A binder for this site on the divalent-cation tolerance protein CutA from Chlamydiota has to engage aromatic and aliphatic side chains while accommodating the charged groups scattered among them, across both helices and loops. Binding was judged throughout from predicted structures of the complex, so neither the poses nor the outcomes were measured.

Target sequence: MSGEMIEIHWTSGSLDEARRISRYLVQERYVACAQIIPWVESIYMWDNKLETAQESKIIFKTRAENYDKIKTAIEQNCKYEVPEITWVKIDGGNKSYMDWLQASTFVEALSH

Starting nanobody (VHH) sequence: EVQLVESGGGLVQAGGSLRLSCVASGIIVSINSLAWYRQPPGNERDWVATIRRLGTEYADSVKGRFTVSRDNAKNTLYLQMNSLEPEDTATYYCWDMLTEIWGQGTLVTVSS

In silico complex, binder last:
């Protein structure tokens, strides 16, 4: 669905990585903004063991058609082999903010 | 892990043309913003051109003579240099904005 706005959730193993990749994605208008939660504690089961990890959580706001490129940029440049890069649809919001999201992520396709 | 390898440098007469290549690995040329820099003998490294999602930008000294392009299938960035002048003599470097990695450089010598 063209023009749908989404919230992308990325979990990074380091704050430096989170900042570096987030700055790039904003500068290149892949995302309208990046909200960085510098410290989260993740608790989960892995290989039948209770694991705890200290991580950074990043929330991007962008249009749905940008997801595949954002996922690829993160996967090629982050330390984790299988990072969390999930998304949820933004079903509504105040008009001025939503208009800003669309304007901030609109870019003409580059040619050579 | 990330590697940029420049090639195509050599000796050329003033007024001539050369095409430089930068073959990338560990990044994806269609997603990352990339730049060409050059270092004239005995001088500092100067910005030449940047290709990014938002467009392509050139230093004033090369506008109209140099063209940046990319071949996504070969994961390769190109610099087409026309109307070469002796002042274009330099080692040319490829640079990736996201990872901040430099290539090793390729020497271009323009004789009068």
């Amino acid at each position: 669905m063209s023009g749908e706005m989404i919230e992308i959730h990325w979990t990074s193993g380091s704050l430096d990585e989170a900042r570096r990749i987030s700055r790039y994605l904003v500068q290149e208008r892949y995302v309208a903004c990046a909200q960085i939660i510098p410290w989260v504690e993740s608790i989960y089961m892995w290989d039948n063991k209770l694991e705890t990890a200290q991580e950074s959580k990043i929330i991007f706001k962008t249009r749905a058609e940008n997801y595949d490129k954002i996922k690829t940029a993160i996967e090629q440049n982050c330390k984790y082999e299988v990072p969390e890069i999930t998304w949820v649809k933004i079903d509504g919001g105040n008009k001025s903010y939503m208009d800003w999201l669309q304007a901030s992520t609109f870019v003409e396709a580059l040619s050579h | 892990e990330v590697q940029l390898v420049e090639s195509g440098g050599g000796l050329v007469q003033a007024g001539g043309s050369l095409r430089l290549s930068c073959v990338a690995s560990g990044i994806i040329v269609s997603i990352n913003s990339l730049a060409w820099y050059r270092q004239p003998p005995g001088n500092e490294r100067d910005w030449v051109a940047t290709i990014r999602r938002l467009g392509t930008e050139y230093a004033d000294s090369v506008k109209g003579r140099f063209t940046v392009s990319r071949d996504n299938a070969k994961n390769t960035l190109y610099l087409q240099m026309n109307s070469l002048e002796p002042e274009d003599t330099a080692t040319y470097y490829c640079w990736d904005m996201l990872t901040e990695i430099w290539g090793q450089g390729t020497l271009v010598t323009v004789s009068s």

Residues were numbered sequentially along each chain, not by an antibody convention. Each variant was built on and compared with the baseline, the best design up to that point, which was initially the starting nanobody. Mutated residues always belonged to the binder.

R53→W replaced a CDR2 arginine that hydrogen-bonded to the target's N66 and the backbone of E28 and R29, and rested against Y30 and V107. Introducing it was predicted to lower binding. The variant could not be placed with confidence. A rigid indole probably could not reproduce the reach and multiple hydrogen bonds of arginine.

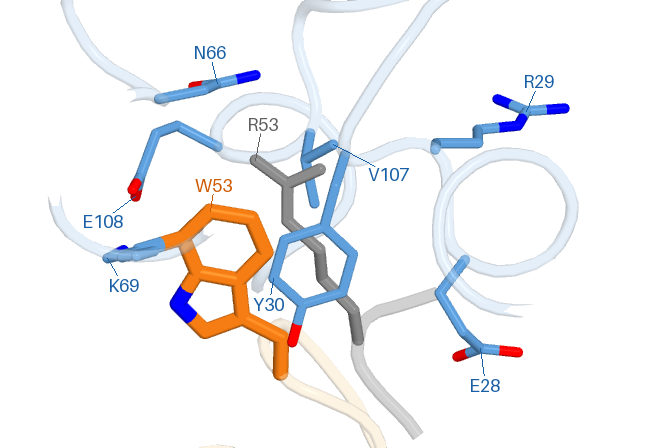
R53→W near target E28, R29, Y30 and N66, with the old side chain in gray, the new one in orange and target residues in blue. The close-ups each come from a single predicted structure, whose polar contacts are dashed; a bond that most other predictions lack is treated as absent in the text.

R53→L + L98→I changed the same arginine and a CDR3 leucine, which lay against target I21, Y24 and N77 and hydrogen-bonded through its backbone to R20. In the modelled complex, this variant bound less favorably than the baseline. Its pose was uncertain, and either the missing polar group at 53 or the altered branching at 98 could have been responsible.

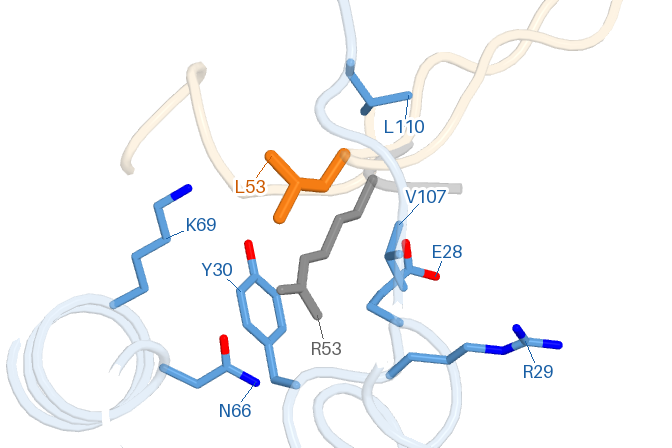
R53→L, overlaid on the earlier pose, near target E28, R29, Y30 and N66.

I31→T + L54→E altered two hydrophobic residues. In CDR1, I31 contacted target T72 and A73 and made backbone hydrogen bonds to Y24 and Y30, while L54 in CDR2 touched target R29 and V107. Predicted affinity decreased. No reliable binding geometry emerged, and the effects of the two mutations could not be separated.

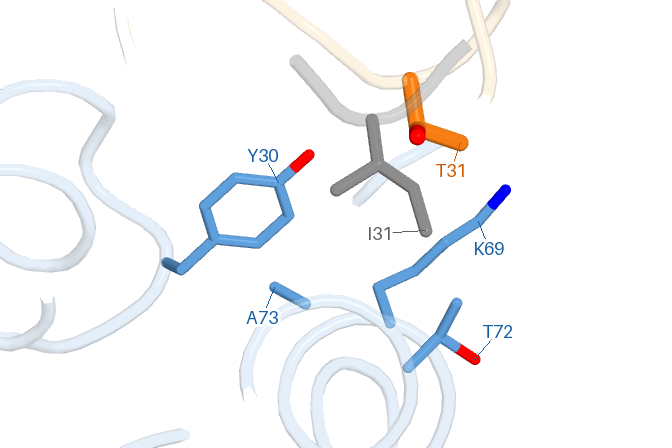
I31→T near target Y30, K69, T72 and A73.

G26→T added a side chain to a CDR1 glycine that only grazed target Q76. It was a predicted loss for binding. The pose was unresolved, and so marginal a contact did not explain the result.

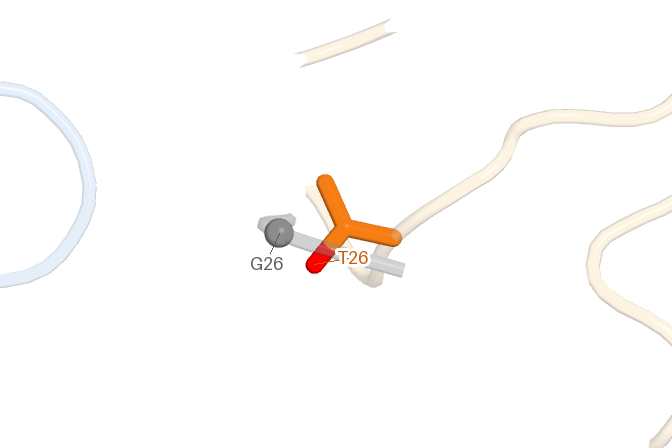
G26→T, with no target residue close enough to be drawn.

I31→M put a longer, unbranched side chain in place of the isoleucine adjoining target T72 and A73. The mutation was expected to weaken binding. No dependable arrangement was found. The compact isoleucine may have fitted this helical surface better, or steadied the backbone that bonded to the target's two tyrosines.

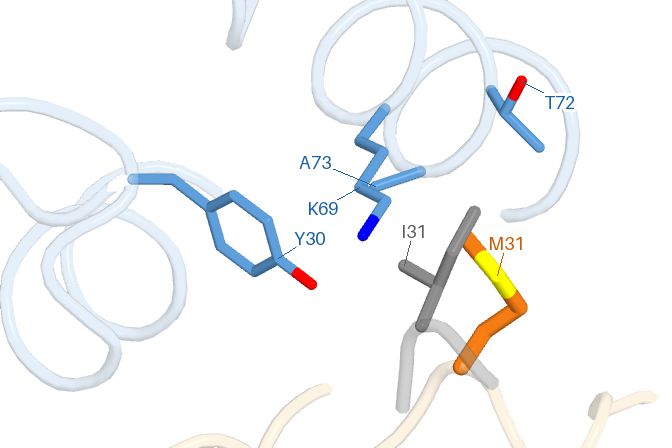
I31→M near target Y30, K69, T72 and A73.

G26→D introduced a charge at the glycine on the fringe of target Q76. The variant was modelled as binding less favorably than the baseline, without a settled pose. Since threonine had fared similarly, CDR1 may have needed the backbone freedom of glycine.

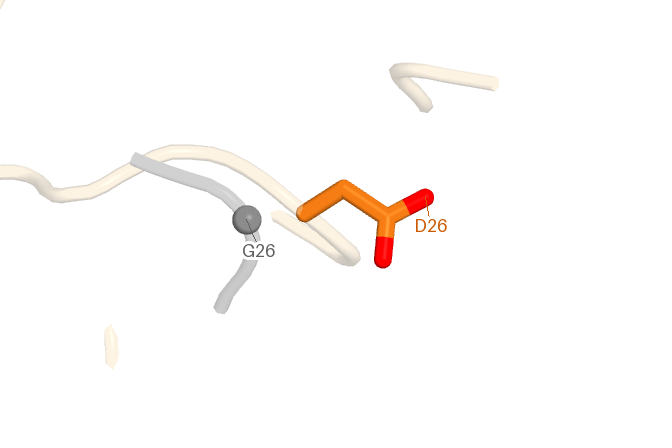
G26→D, with no target residue within drawing range.

L98→A shortened the leucine that met target I21, Y24 and N77. Computed affinity fell. The placement of the binder was doubtful, plausibly because a methyl group could not fill the space between these helical residues.

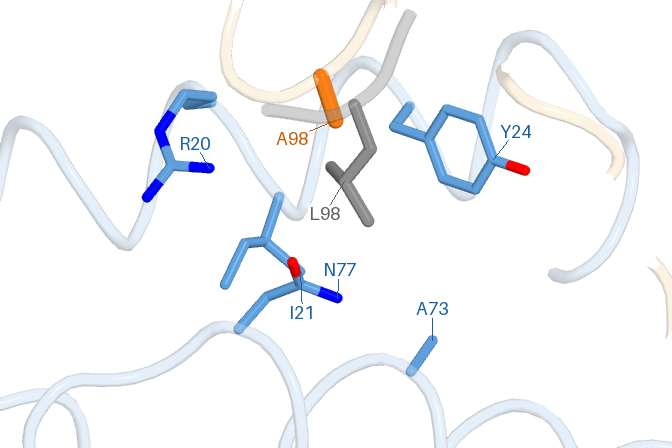
L98→A, overlaid on the earlier pose, near target R20, I21, Y24 and N77.

I28→T + L98→N made polar both the CDR1 isoleucine beside target Q76 and the leucine against target I21 and Y24. The pair was a computed loss for binding. The model gave no trustworthy pose. Reduced hydrophobic contact was a reasonable explanation, although it could not be assigned to either position.

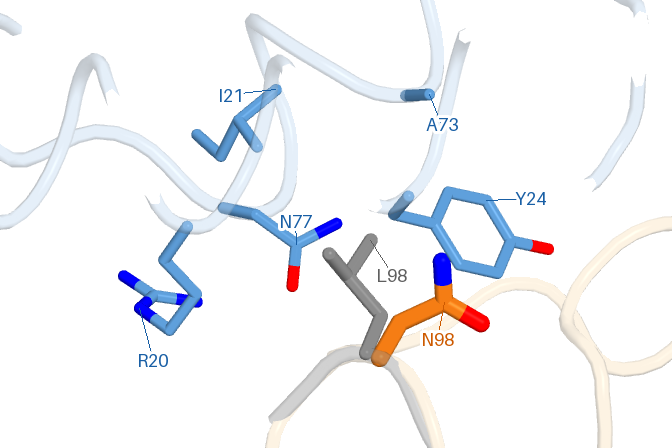
L98→N, overlaid on the earlier pose, near target R20, I21, Y24 and N77.

S33→R enlarged a CDR1 serine that hydrogen-bonded to target E28 and, through its backbone, to Y24. Introducing arginine lowered predicted binding. The complex was poorly defined. Although the charge complemented the glutamate, there was probably too little room for so long a side chain.

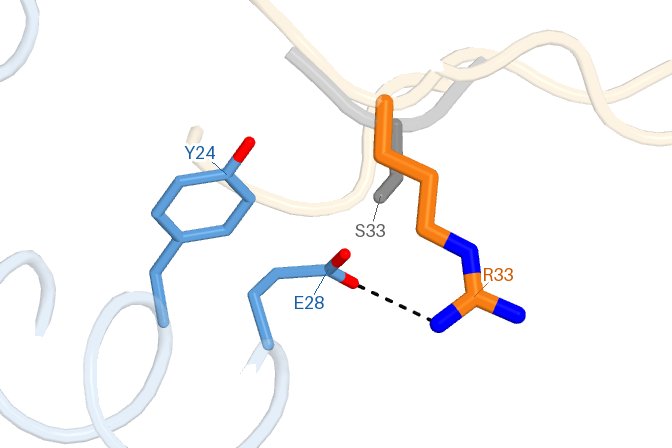
S33→R near target Y24 and E28.

S33→N offered a smaller, neutral replacement for the serine between target Y24 and E28. In the model, this variant bound less favorably than the baseline. Its orientation was also uncertain, suggesting that hydrogen-bonding capacity was insufficient without the size and geometry of serine.

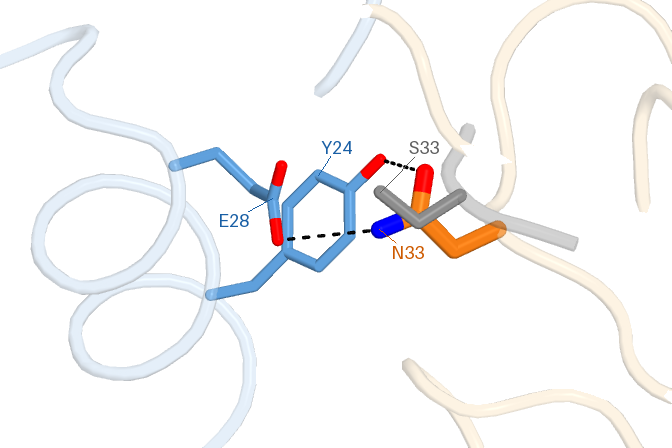
S33→N near target Y24 and E28.

S30→D + T99→S changed a CDR1 serine with no consistent target contact and a CDR3 threonine that brushed target R20 and N77. Predicted affinity increased, and the variant became the baseline. D30 formed a salt bridge with target K69, while S99 remained peripheral. Binder I31 also gained contact with K69, and L98 with target A73. The new charge pair was a plausible contributor, but neither mutation was tested alone.

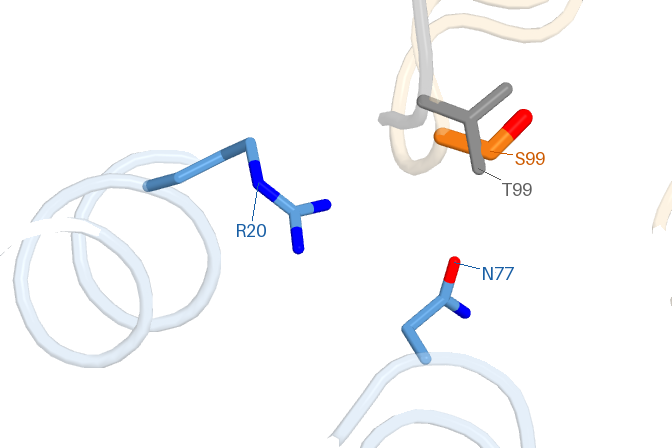
T99→S near target R20 and N77.

L54→D placed an acid where leucine had leaned against target R29 and V107. It was a predicted gain for binding and was carried forward. D54 formed a salt bridge with R29 and touched target F106. Binder R53 exchanged its V107 contact for contact with F106 and a hydrogen bond to that residue's backbone, and binder S33 settled against target E28. Closer engagement of R29 and F106 probably accounted for the gain. The result also cautioned against blaming the acidic charge for the outcome of I31→T + L54→E.

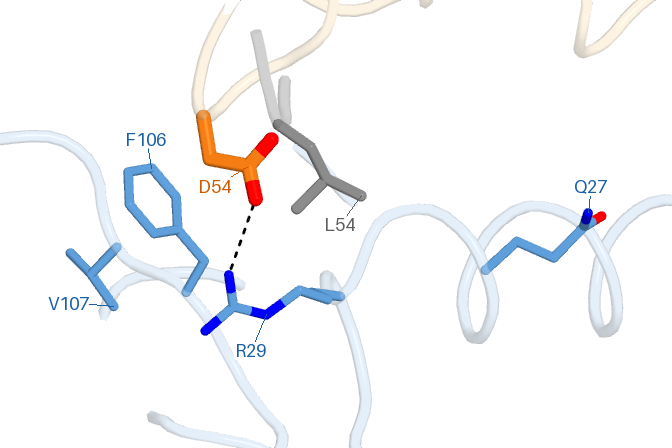
L54→D near target Q27, R29, F106 and V107.

R52→H replaced a CDR2 arginine that formed a salt bridge with target E28. The mutation was predicted to raise binding and joined the baseline. H52 hydrogen-bonded to E28 and lay against it. Binder S33 gained contact with target Y24, and the backbone of R53 regained a hydrogen bond to E28. The shorter side chain may have let its neighbors seat more closely, outweighing the lost salt bridge.

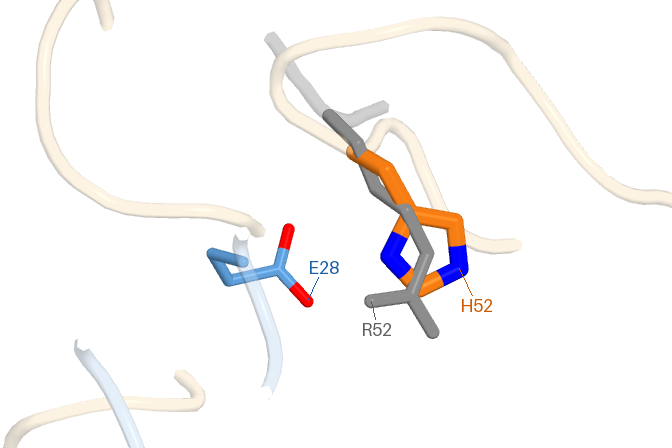
R52→H beside target E28.

D54→Y + S99→T replaced the aspartate that paired with target R29 and touched F106, and restored threonine at the edge of target R20 and N77. The modelled variant bound more favorably than the baseline and superseded it. Y54 spread across target E28, R29 and F106, whereas T99 stayed marginal. Binder S33 added a hydrogen bond to target Y24, and R53 lost a packing contact with target E108. The broad aromatic surface may have compensated for the salt bridge, although its effect was not isolated from the reversion at 99.

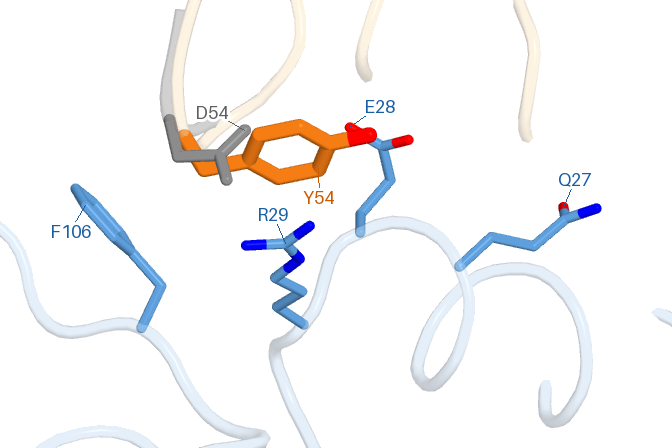
D54→Y near target Q27, E28, R29 and F106.

S33→Y + R53→F put aromatic rings at two polar positions. S33 hydrogen-bonded to target Y24 and E28. R53 bonded to target N66 and the backbone of R29 and F106, lay against Y30 and F106, and formed a salt bridge with E108. Predicted affinity decreased sharply. No credible pose was obtained. Crowding at 33 and lost polar bonds at 53 both fitted the earlier variants, but their shares were unknown.

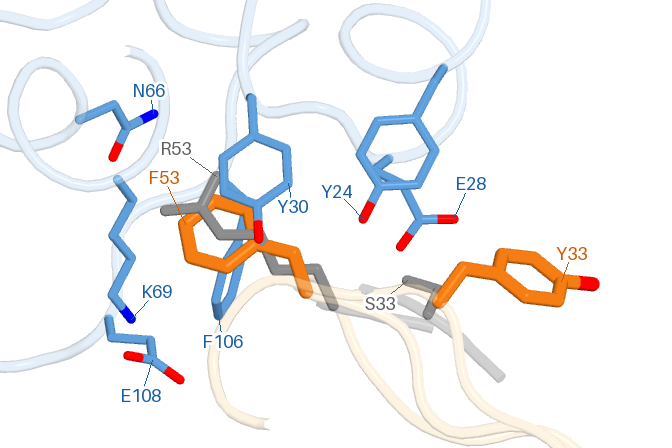
S33→Y + R53→F near target Y24, E28, Y30, N66, F106 and E108.

L98→V removed one carbon from the leucine contacting target I21, Y24 and N77. It was a large predicted loss for binding. V98 kept the backbone hydrogen bond to R20 and the contacts with Y24 and N77, but no longer reached I21. Together with the other variants at 98, this suggested that both the length and the shape of leucine mattered.

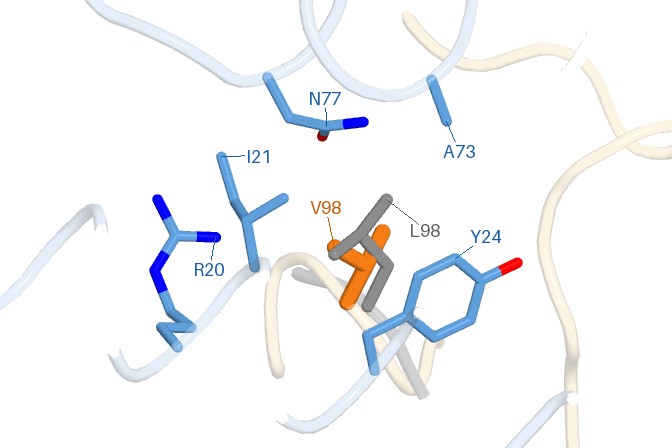
L98→V near target R20, I21, Y24 and N77.

The best design overall was the one produced by D54→Y + S99→T, which differed from the starting nanobody by S30→D + R52→H + L54→Y. It had a confidently modelled interface and was predicted to bind far better than the start.

Final sequence: EVQLVESGGGLVQAGGSLRLSCVASGIIVDINSLAWYRQPPGNERDWVATIHRYGTEYADSVKGRFTVSRDNAKNTLYLQMNSLEPEDTATYYCWDMLTEIWGQGTLVTVSS

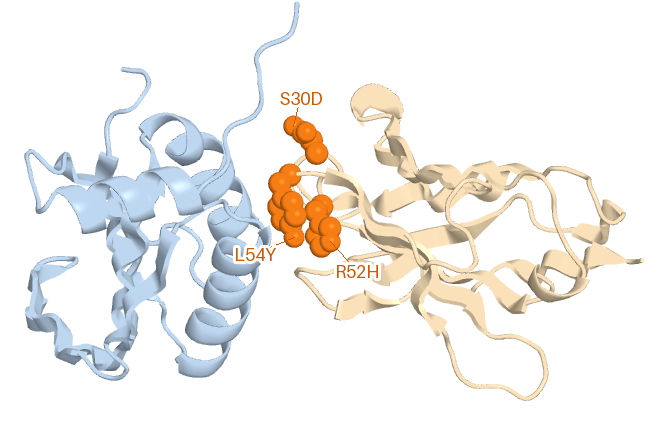
The final complex, with the target in pale blue, the binder in pale orange and the side chains that differ from the start as orange spheres.

The predictions favored a binder that surrounded the target's Y24 and E28 with closely fitting residues: a small serine at 33, histidine in preference to arginine at 52, and M97 against both. Arginine was preferred at binder position 53, where it linked target N66, E108 and the loop backbone. On the target's helices, the favored residues were leucine at 98, long enough to reach I21, and isoleucine at 31 against T72 and A73. Position 54 accepted different chemistries, with aspartate and tyrosine both engaging target R29 and F106. The best design carried that tyrosine and an aspartate at 30 opposite target K69, though each arose alongside a second mutation. The predictions argued against enlarging S33, replacing R53 with a hydrophobic residue, shortening L98, or substituting G26 or I31.